The binder covered a patch of RuvA, a bacterial DNA replication and repair protein, made of strands and the loops around them. The patch offered an exposed stretch of strand backbone, aliphatic and aromatic side chains to lie against, and a scattering of charged and polar groups. The binder was an antibody Fv. All the structures and outcomes here came from computational prediction, with no laboratory measurement behind them.

The target sequence: MLNIRAPHVWIVRVQGESMRDAGIYDGGVLIVDRSITARTGQIVLAYVDNQPLVKRLAKAPDDRWLLESAHPDYKTITPDQYGSIDVFGVVTWDLTKHVR

The starting design: VH: QVQLVQSGGEVKKPGASVKVSCKASGYTFTEDFISWVRQAPGQGLEWMGWIFPEFGLTNYEQKFQGRVTMTTDTSTGTAYMELRSLTSDDTAVYYCARKLLFTVDGPPNGGMGVWGQGTTVTVSS VL: DIQLTQSPDSLAVSLGERATINCKSSQSLSYGPGNINELAWYQQKPGQPPKLLIYWASRRASGVPDRFSGSGSGTDFTLTISSLQAEDVAVYYCQQDYSGTYTFGGGTKVDIK

A model of the two together, with the target as the first chain:
């Protein structure tokens, strides 16, 4: 069940197509939970070099985060391509309205 | 021009309910939060809750939980706040206000930039 | 719940002088590496709804004169009116939207000395 009353739960909107094949579309609404410890395979809102983005987490062999897109035109961001990463929270729900 | 226009003032007896309307115009009603804030005479601002019309999501301040219901009619672009079991402590001006939803990769935004004119509710025996 | 404490409760300032209003949060309002602070300031004149002045602690809303400025981060925030005008007589509120619930400070009444 969707629970938006907790202080660690955030509602955000996304723009762009990089997570399209994971079902997150341009203009979609995400429910982000800051109380969840992020793990491999989860979709997160993260600040990478001070820029917010939504990506799937994976691990490099050296235990640093890889940031995977879900779209053929977007490449995985590897640890040698960023200076800092701060995982803001784990995406628990995405909401897409198909009737306008 | 973005506007929020509220229903007229009301006088109620203790134990009654009041339902205040807030009609939005000049933007896509479903894309942002509507927040309800009240102000008792001579007092500060008190947040009551918000509704996100796109998905009917609500969040109520704890002291109003169980007494307040926030709804929308998306076909008319109107938000409603109903407060039940009124007491004299509920005498206040009630405001609706628009809060923009944060957009990842979007322009900076914050605060409640558009407010209704206020609706005076007087609860007296 | 996040508590906001404003000080002072009221102040009187001569025309053209600086007015300074403080807001203290019971917990940090800062998130992300961009140093975003979810604090807003509002002006309210008698018989009117509040008007947004500042969001994200320091960004002026559209149409707000540049004599209004916000500063601070974390738990300590300040609204400054650099040269008080007669039309600035009002009550000023800080407000947080860092959590899923919103909280207002108690207000600060600004008058002309």
């Amino acid at each position: 069940m969707l629970n938006i009353r907790a202080p660690h739960v955030w509602i955000v909107r996304v723009q762009g197509e990089s997570m399209r094949d994971a079902g997150i579309y341009d203009g979609g609404v995400l429910i982000v939970d800051r109380s969840i410890t992020a793990r491999t395979g989860q979709i997160v809102l993260a600040y990478v070099d001070n820029q917010p983005l939504v990506k799937r987490l994976a691990k490099a062999p050296d235990d640093r985060w890889l940031l995977e897109s879900a779209h053929p035109d977007y490449k995985t961001i590897t640890p040698d391509q960023y200076g800092s990463i701060d995982v803001f929270g784990v995406v628990t729900w995405d909401l897409t309205k198909h009737v306008r | 021009q973005v506007q929020l226009v509220q229903s007229g003032g009301e006088v109620k007896k203790p134990g009654a309910s009041v339902k205040v309307s807030c009609k939005a115009s000049g933007y896509t009603f479903t894309e942002d939060f509507i927040s309800w804030v009240r102000q008792a005479p001579g007092q500060g601002l008190e947040w009551m809750g918000w509704i996100f019309p796109e998905f009917g999501l609500t969040n109520y301040e704890q002291k109003f939980q169980g007494r307040v219901t926030m709804t929308t009619d998306t076909s008319t672009g109107t938000a409603y706040m109903e407060l039940r079991s009124l007491t004299s402590d509920d005498t206040a001006v009630y405001y609706c206000a628009r809060k923009l939803l944060f957009t990842v990769d979007g322009p900076p935004n914050g605060g409640m930039g558009v407010w209704g004119q206020g609706t005076t509710v007087t609860v007296s025996s | 719940d996040i508590q906001l404490t404003q000080s002072p409760d009221s102040l009187a300032v001569s025309l053209g002088e600086r007015a300074t209003i403080n807001c203290k949060s019971s917990q940090s309002l800062s998130y992300g590496p961009g140093n975003i602070n979810e604090l807003a300031w509002y002006q309210q004149k008698p018989g009117q709804p509040p008007k947004l002045l500042i969001y994200w602690a320091s960004r002026r809303a559209s149409g707000v004169p540049d004599r209004f400025s916000g500063s601070g981060s974390g738990t300590d925030f300040t609204l400054t009116i650099s040269s008080l005008q007669a039309e600035d007589v009002a009550v000023y509120y800080c407000q947080q939207d860092y959590s899923g619930t919103y909280t207002f400070g108690g207000g600060t009444k600004v008058d002309i000395k």

Numbering runs sequentially along each chain, without an antibody scheme. Binder residues are marked heavy or light, and unmarked residues belong to the target. At the start, heavy CDR-H3 ran alongside I11 to Q15, CDR-H2 reached I4, V29 and L95 to K97, and light CDR-L1 lay over W10, Y47 and F88. Each trial was compared with the baseline, the best design up to that point.

In the first trial, heavy F52L + heavy L101N + heavy V104A + light I36V, the predicted verdict on binding was strongly unfavorable. In CDR-H3, heavy L101 had rested on I11, V12 and R13, while heavy V104 touched V12, V14, L45 and P52 and made a backbone hydrogen bond with R13. Heavy F52 had met V29, and light I36 only grazed Y47. The variant could not be placed reliably. Losing nonpolar surface in CDR-H3 was a plausible cause, though no change was isolated.

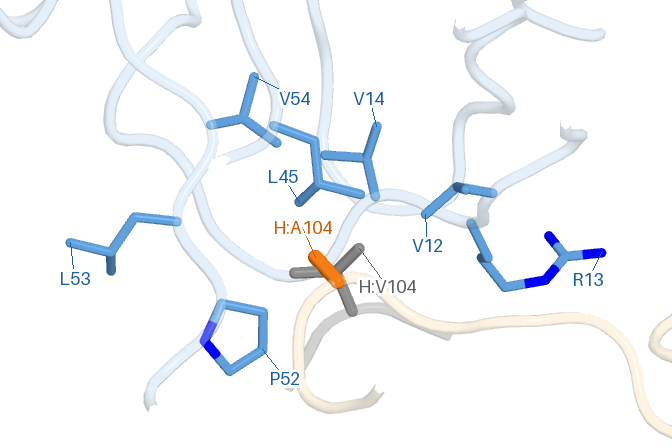
Heavy V104A near V12, R13, V14, L45 and P52, with the old side chain gray, the new one orange and the target's residues blue. The close-ups each come from a single predicted structure, whose polar contacts are dashed; a bond that most other predictions lack is treated as absent in the text.

Heavy L101F against the baseline gave the baseline the advantage in predicted binding. The leucine's fit against I11, V12 and R13 gave way to an uncertain complex. Since phenylalanine is also hydrophobic, the likely inference was that size and shape mattered here, with a rigid ring fitting less well than a branched chain.

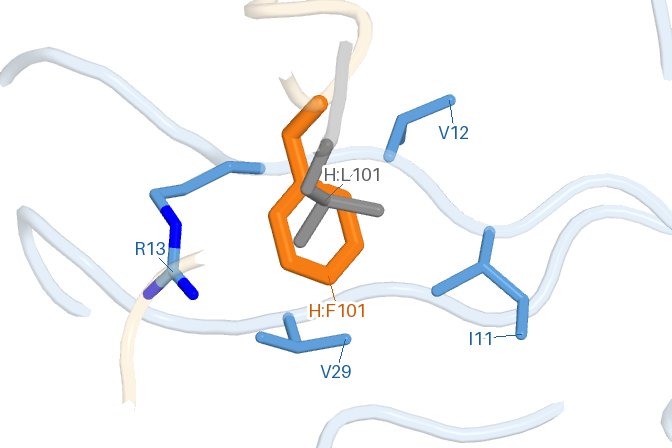
Heavy L101F beside I11, V12, R13 and V29.

Light E38K was predicted to make the Fv bind about the same. Both glutamate and lysine lay against W10 from this CDR-L1 position. Tolerance of a charge reversal suggested that the contact relied on the carbon stem the two side chains share.

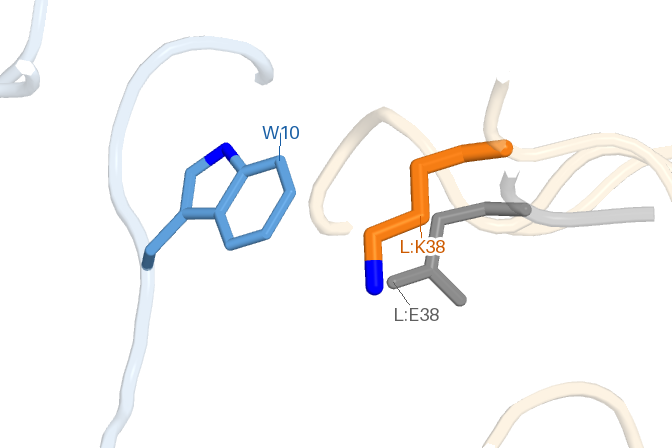
Light E38K next to W10.

The next trial modeled light G100L, which appeared to enhance binding. The glycine in CDR-L3 had only brushed P7, whereas leucine reached I4, V9 and I11, probably covering a nonpolar patch that had been underused. The gain came even though heavy L57 lost I4 and heavy Q65 lost its hydrogen bond to R5. This design became the baseline.

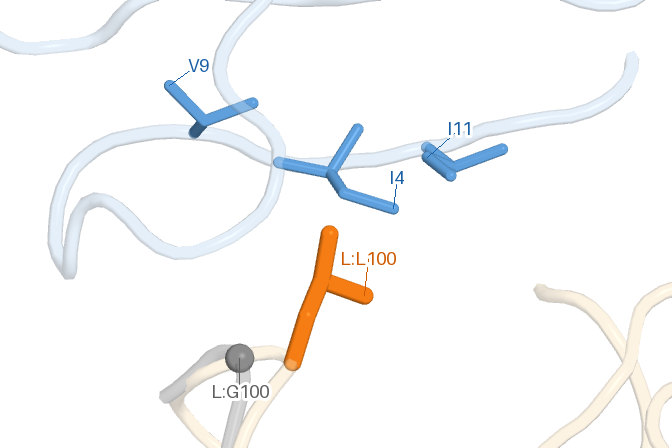
Light G100L among I4, V9 and I11.

For light P33R, the predicted verdict was neutral. Proline in CDR-L1 had touched Y47, N50 and D86, while arginine made a backbone-mediated hydrogen bond with D86, as did neighboring light G32. Elsewhere, heavy L101 gained V12 and heavy F102 gained P52, but contacts with R5, L45 and W10 were lost. The exchanges apparently balanced, and the baseline stayed.

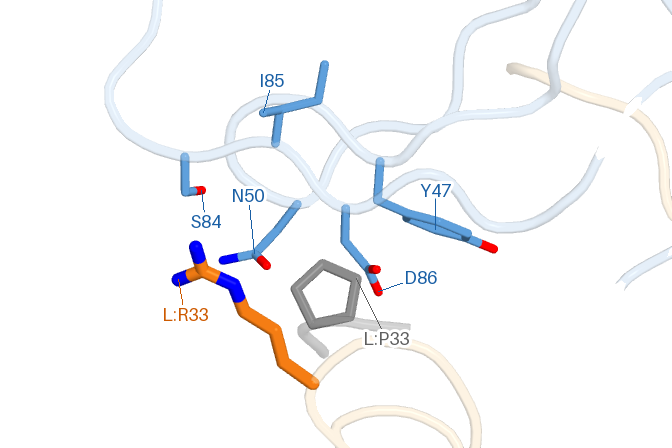
Light P33R near Y47, N50 and D86.

Set against heavy F33Y + heavy T103S + heavy D105E + light G34L, the baseline kept the advantage in modeled binding. Heavy T103 had lain against R13 and Q15, and serine offered just a hydrogen bond to Q15. Heavy E105 reached L53 and light L34 reached N50, while heavy Y33 remained at the fringe of I11. Reduced packing at heavy 103 may have outweighed the additions, but these contacts did not settle the cause.

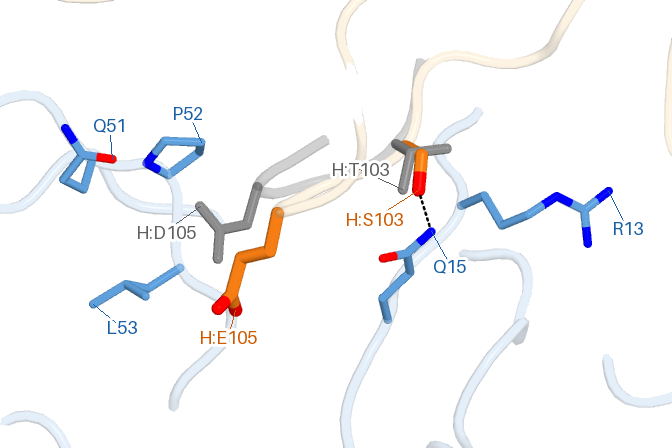
Heavy T103S and heavy D105E with R13, Q15, P52 and L53.

Heavy F33E + heavy T103A + light S99L + light T101N was predicted to make binding much worse. No dependable arrangement of the complex emerged. Heavy T103 had been the only one of these residues in firm contact, and the others had skimmed I11, P7 and R5. Shrinking it, or putting a charge near nonpolar I11, could each have been costly.

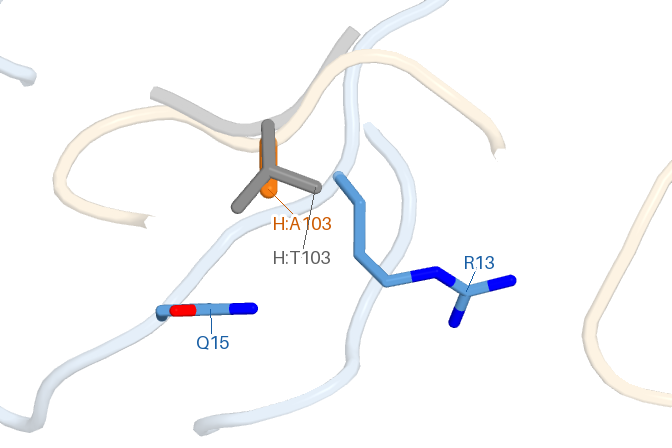
Heavy T103A beside R13 and Q15.

When heavy F55Q + heavy L101W + light S30A was modeled, it appeared to impair binding severely. Heavy F55 in CDR-H2 had nestled against V29, L95, T96 and K97, heavy L101 had met I11 and R13, and light S30 had no lasting contact. The variant's position was unresolved. A still larger ring at heavy 101 fitted the earlier lesson about shape, but replacing heavy F55 with a polar residue was equally suspect.

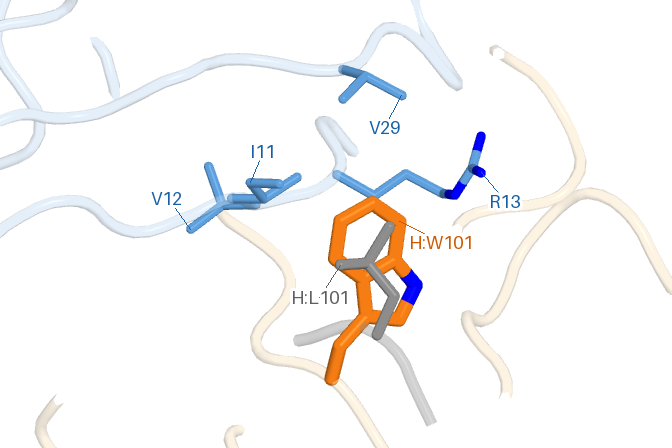
Heavy L101W near I11, V12, R13 and V29.

With heavy N59S + light Y98P + light S99E + light T101A, the predicted verdict was unfavorable. Heavy N59's hydrogen bond to R5 disappeared, and light P98 kept W10 but could not reproduce tyrosine's hydrogen bond to R34. Light E99 gained W10 and a bond to the backbone of I11, while light A101 drifted out of contact. CDR-L1 also lost touches on F88 and N50, so the new contacts seemed to be insufficient compensation.

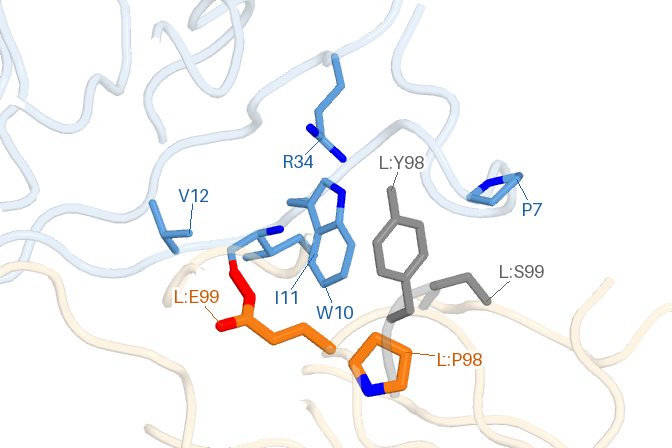
Light Y98P and light S99E around W10, I11 and R34.

Heavy T103I versus the baseline went to the variant in predicted binding, and it was carried forward. Threonine had contacted R13 and Q15, and isoleucine contacted only Q15, so the contacts alone did not explain the gain. Isoleucine keeps the β-branching that favors an extended backbone and adds nonpolar bulk, which may have suited a segment running beside the target's strand. That reading also fitted the setbacks in trials containing serine or alanine here.

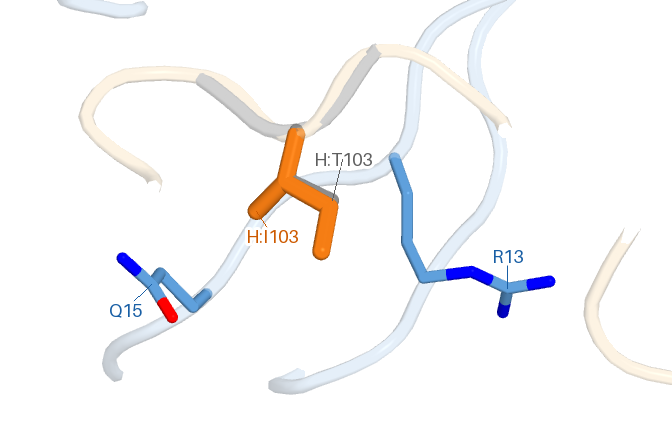
Heavy T103I next to R13 and Q15.

Heavy F102P + heavy I103T + light Y31D was expected to bind far worse. Heavy P102 kept the backbone hydrogen bond with R13 but lost V12, and the nearby CDR-H3 contacts with V14 and Q15 from heavy V104 and heavy D105 vanished. Light D31 still touched W10 and F88, now presenting a carboxylate to aromatic rings. Proline's rigidity and that charge were both plausible liabilities, on top of undoing the isoleucine gain.

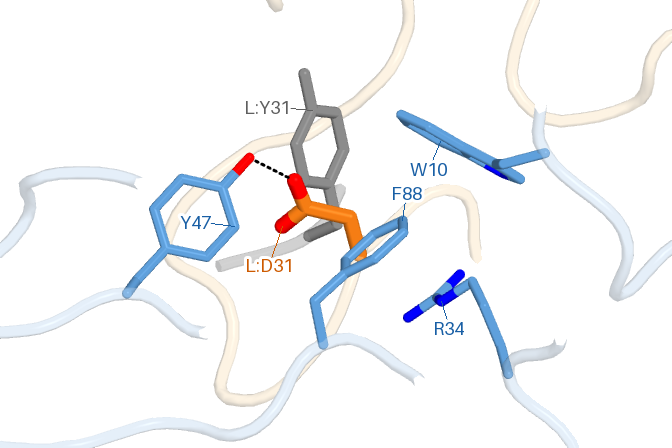
Light Y31D among W10, R34, Y47 and F88.

In the model, light Y31V + light G32N + light P33R + light I36R appeared to strengthen binding. Light V31 kept W10 and F88 and added Y47. Light N32 met Y47 and hydrogen-bonded to N50, while light R33 left those two for D86 and the backbone of I85. Light R36, unlike the peripheral isoleucine, lay on W10 and hydrogen-bonded to Y47. Light P33R alone had been neutral, so the gain probably needed its neighbors. All four changes entered the baseline.

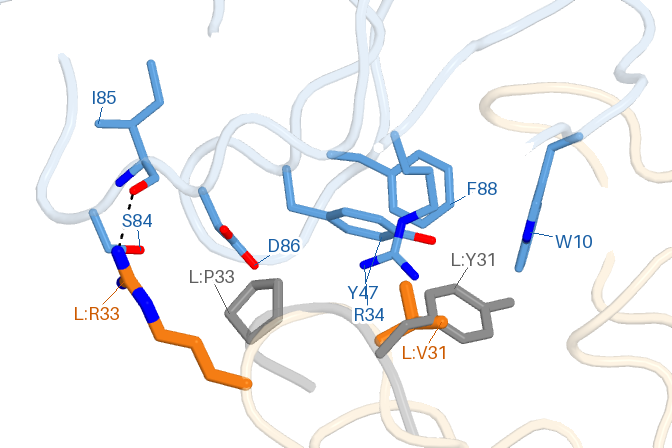
Light Y31V and light P33R with W10, Y47, I85, D86 and F88.

Looking at heavy E31Y + light R36M + light E38H + light L100W, the computed verdict was strongly unfavorable. Heavy Y31 retained the backbone hydrogen bond to R13, and light H38 retained W10. Light M36, however, gave up W10 and the hydrogen bond to Y47. Light W100 bonded to the backbone of V9 and touched W10 and I11, but lost leucine's packing on I4 and V9. The ring may have been too bulky, though the blame could not be assigned to it alone.

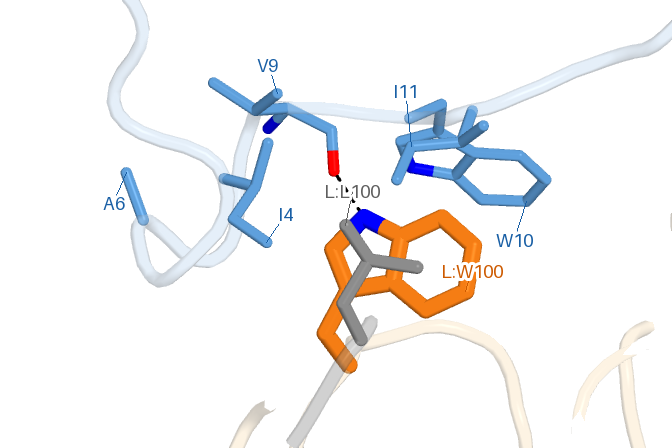
Light L100W near I4, V9, W10 and I11.

Heavy F52L + heavy D105E + light S30D had the predicted advantage over the baseline and replaced it. Heavy E105 kept aspartate's backbone hydrogen bond to Q15, and its longer side chain reached L53. Heavy L52 lost V29, light D30 stayed clear of the target, and CDR-H3 shed touches on V12 and V14, so the contacts explained the gain only partly. Both heavy changes had appeared in earlier losing sets, a reminder that a group's result is not a verdict on each member.

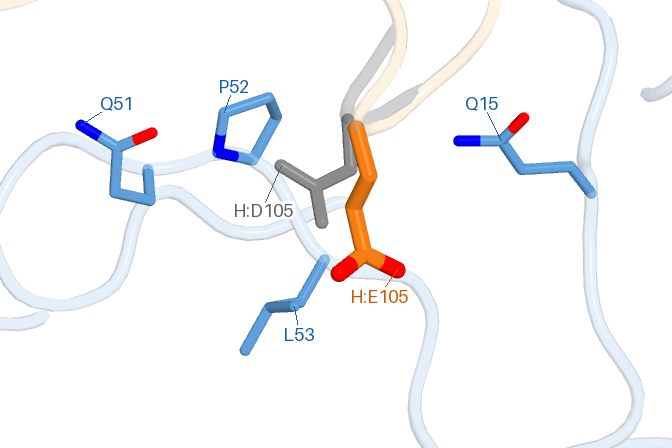
Heavy D105E beside Q15, P52 and L53.

Heavy E31D was predicted to make no real difference to binding. This CDR-H1 position hydrogen-bonded to R13 through backbone before and after, which probably explained why side-chain length mattered little. The baseline kept its glutamate.

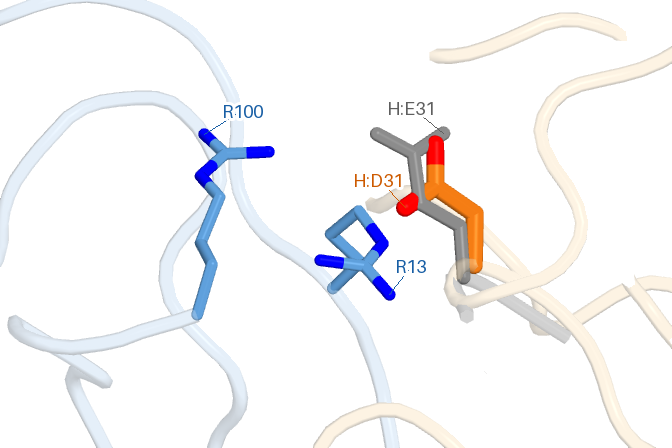
Heavy E31D near the target's R13.

Once modeled, heavy E31Q + heavy F33V + light R33Y appeared to weaken binding. Heavy Q31 preserved the bond to R13, but heavy V33 no longer reached I11, and heavy L101 lost V12. Light Y33 merely lay against D86, where arginine had formed a salt bridge. Either the lost packing or the lost charge pair could have contributed.

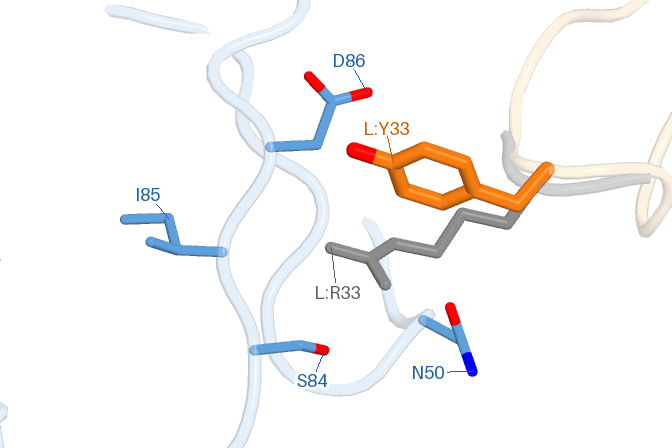
Light R33Y with N50, S84, I85 and D86.

The best design overall came from the fourteenth trial and was predicted to bind far better than the start. It carried heavy F52L + heavy T103I + heavy D105E + light S30D + light Y31V + light G32N + light P33R + light I36R + light G100L.

Its sequence: VH: QVQLVQSGGEVKKPGASVKVSCKASGYTFTEDFISWVRQAPGQGLEWMGWILPEFGLTNYEQKFQGRVTMTTDTSTGTAYMELRSLTSDDTAVYYCARKLLFIVEGPPNGGMGVWGQGTTVTVSS VL: DIQLTQSPDSLAVSLGERATINCKSSQSLDVNRGNRNELAWYQQKPGQPPKLLIYWASRRASGVPDRFSGSGSGTDFTLTISSLQAEDVAVYYCQQDYSLTYTFGGGTKVDIK

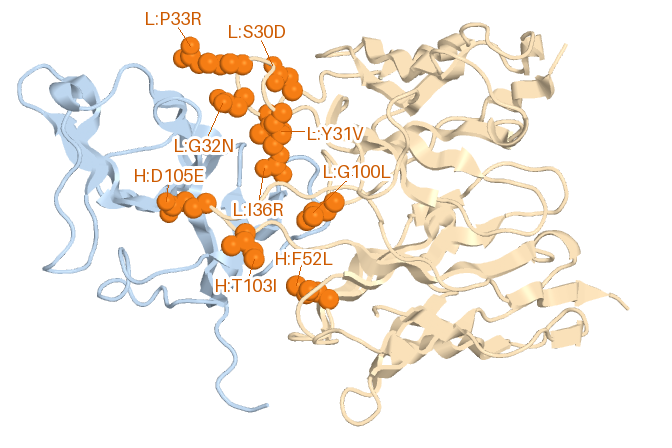
The whole final complex, with the target pale blue, the binder pale orange and side chains that differ from the start as orange spheres.

For this target, the predictions favored a CDR-H3 that paired with the backbone of R13 through heavy F102 and heavy V104, with leucine at heavy 101 and isoleucine at heavy 103. They also favored leucine at light 100 to cover I4, V9 and I11. The single-change evidence was clearest at heavy 101, heavy 103 and light 100.

Around that core, the favored design kept heavy F33 on I11, heavy F55 against V29 and L95, heavy E54 paired with R13, and light Y98 bonded to R34. Over W10, Y47 and F88, it combined a small nonpolar residue at light 31 with hydrogen-bonding side chains at light 32 and 36, and an arginine at light 33 facing D86. Heavy 31 and light 38 tolerated the single swaps tried.

The predictions argued against an aromatic ring at heavy 101. More tentatively, since those changes came in groups, they disfavored tryptophan at light 100, smaller side chains at heavy 103 or 104, proline at heavy 102 or light 98, and polar or charged replacements at heavy 33, heavy 55 or light 31.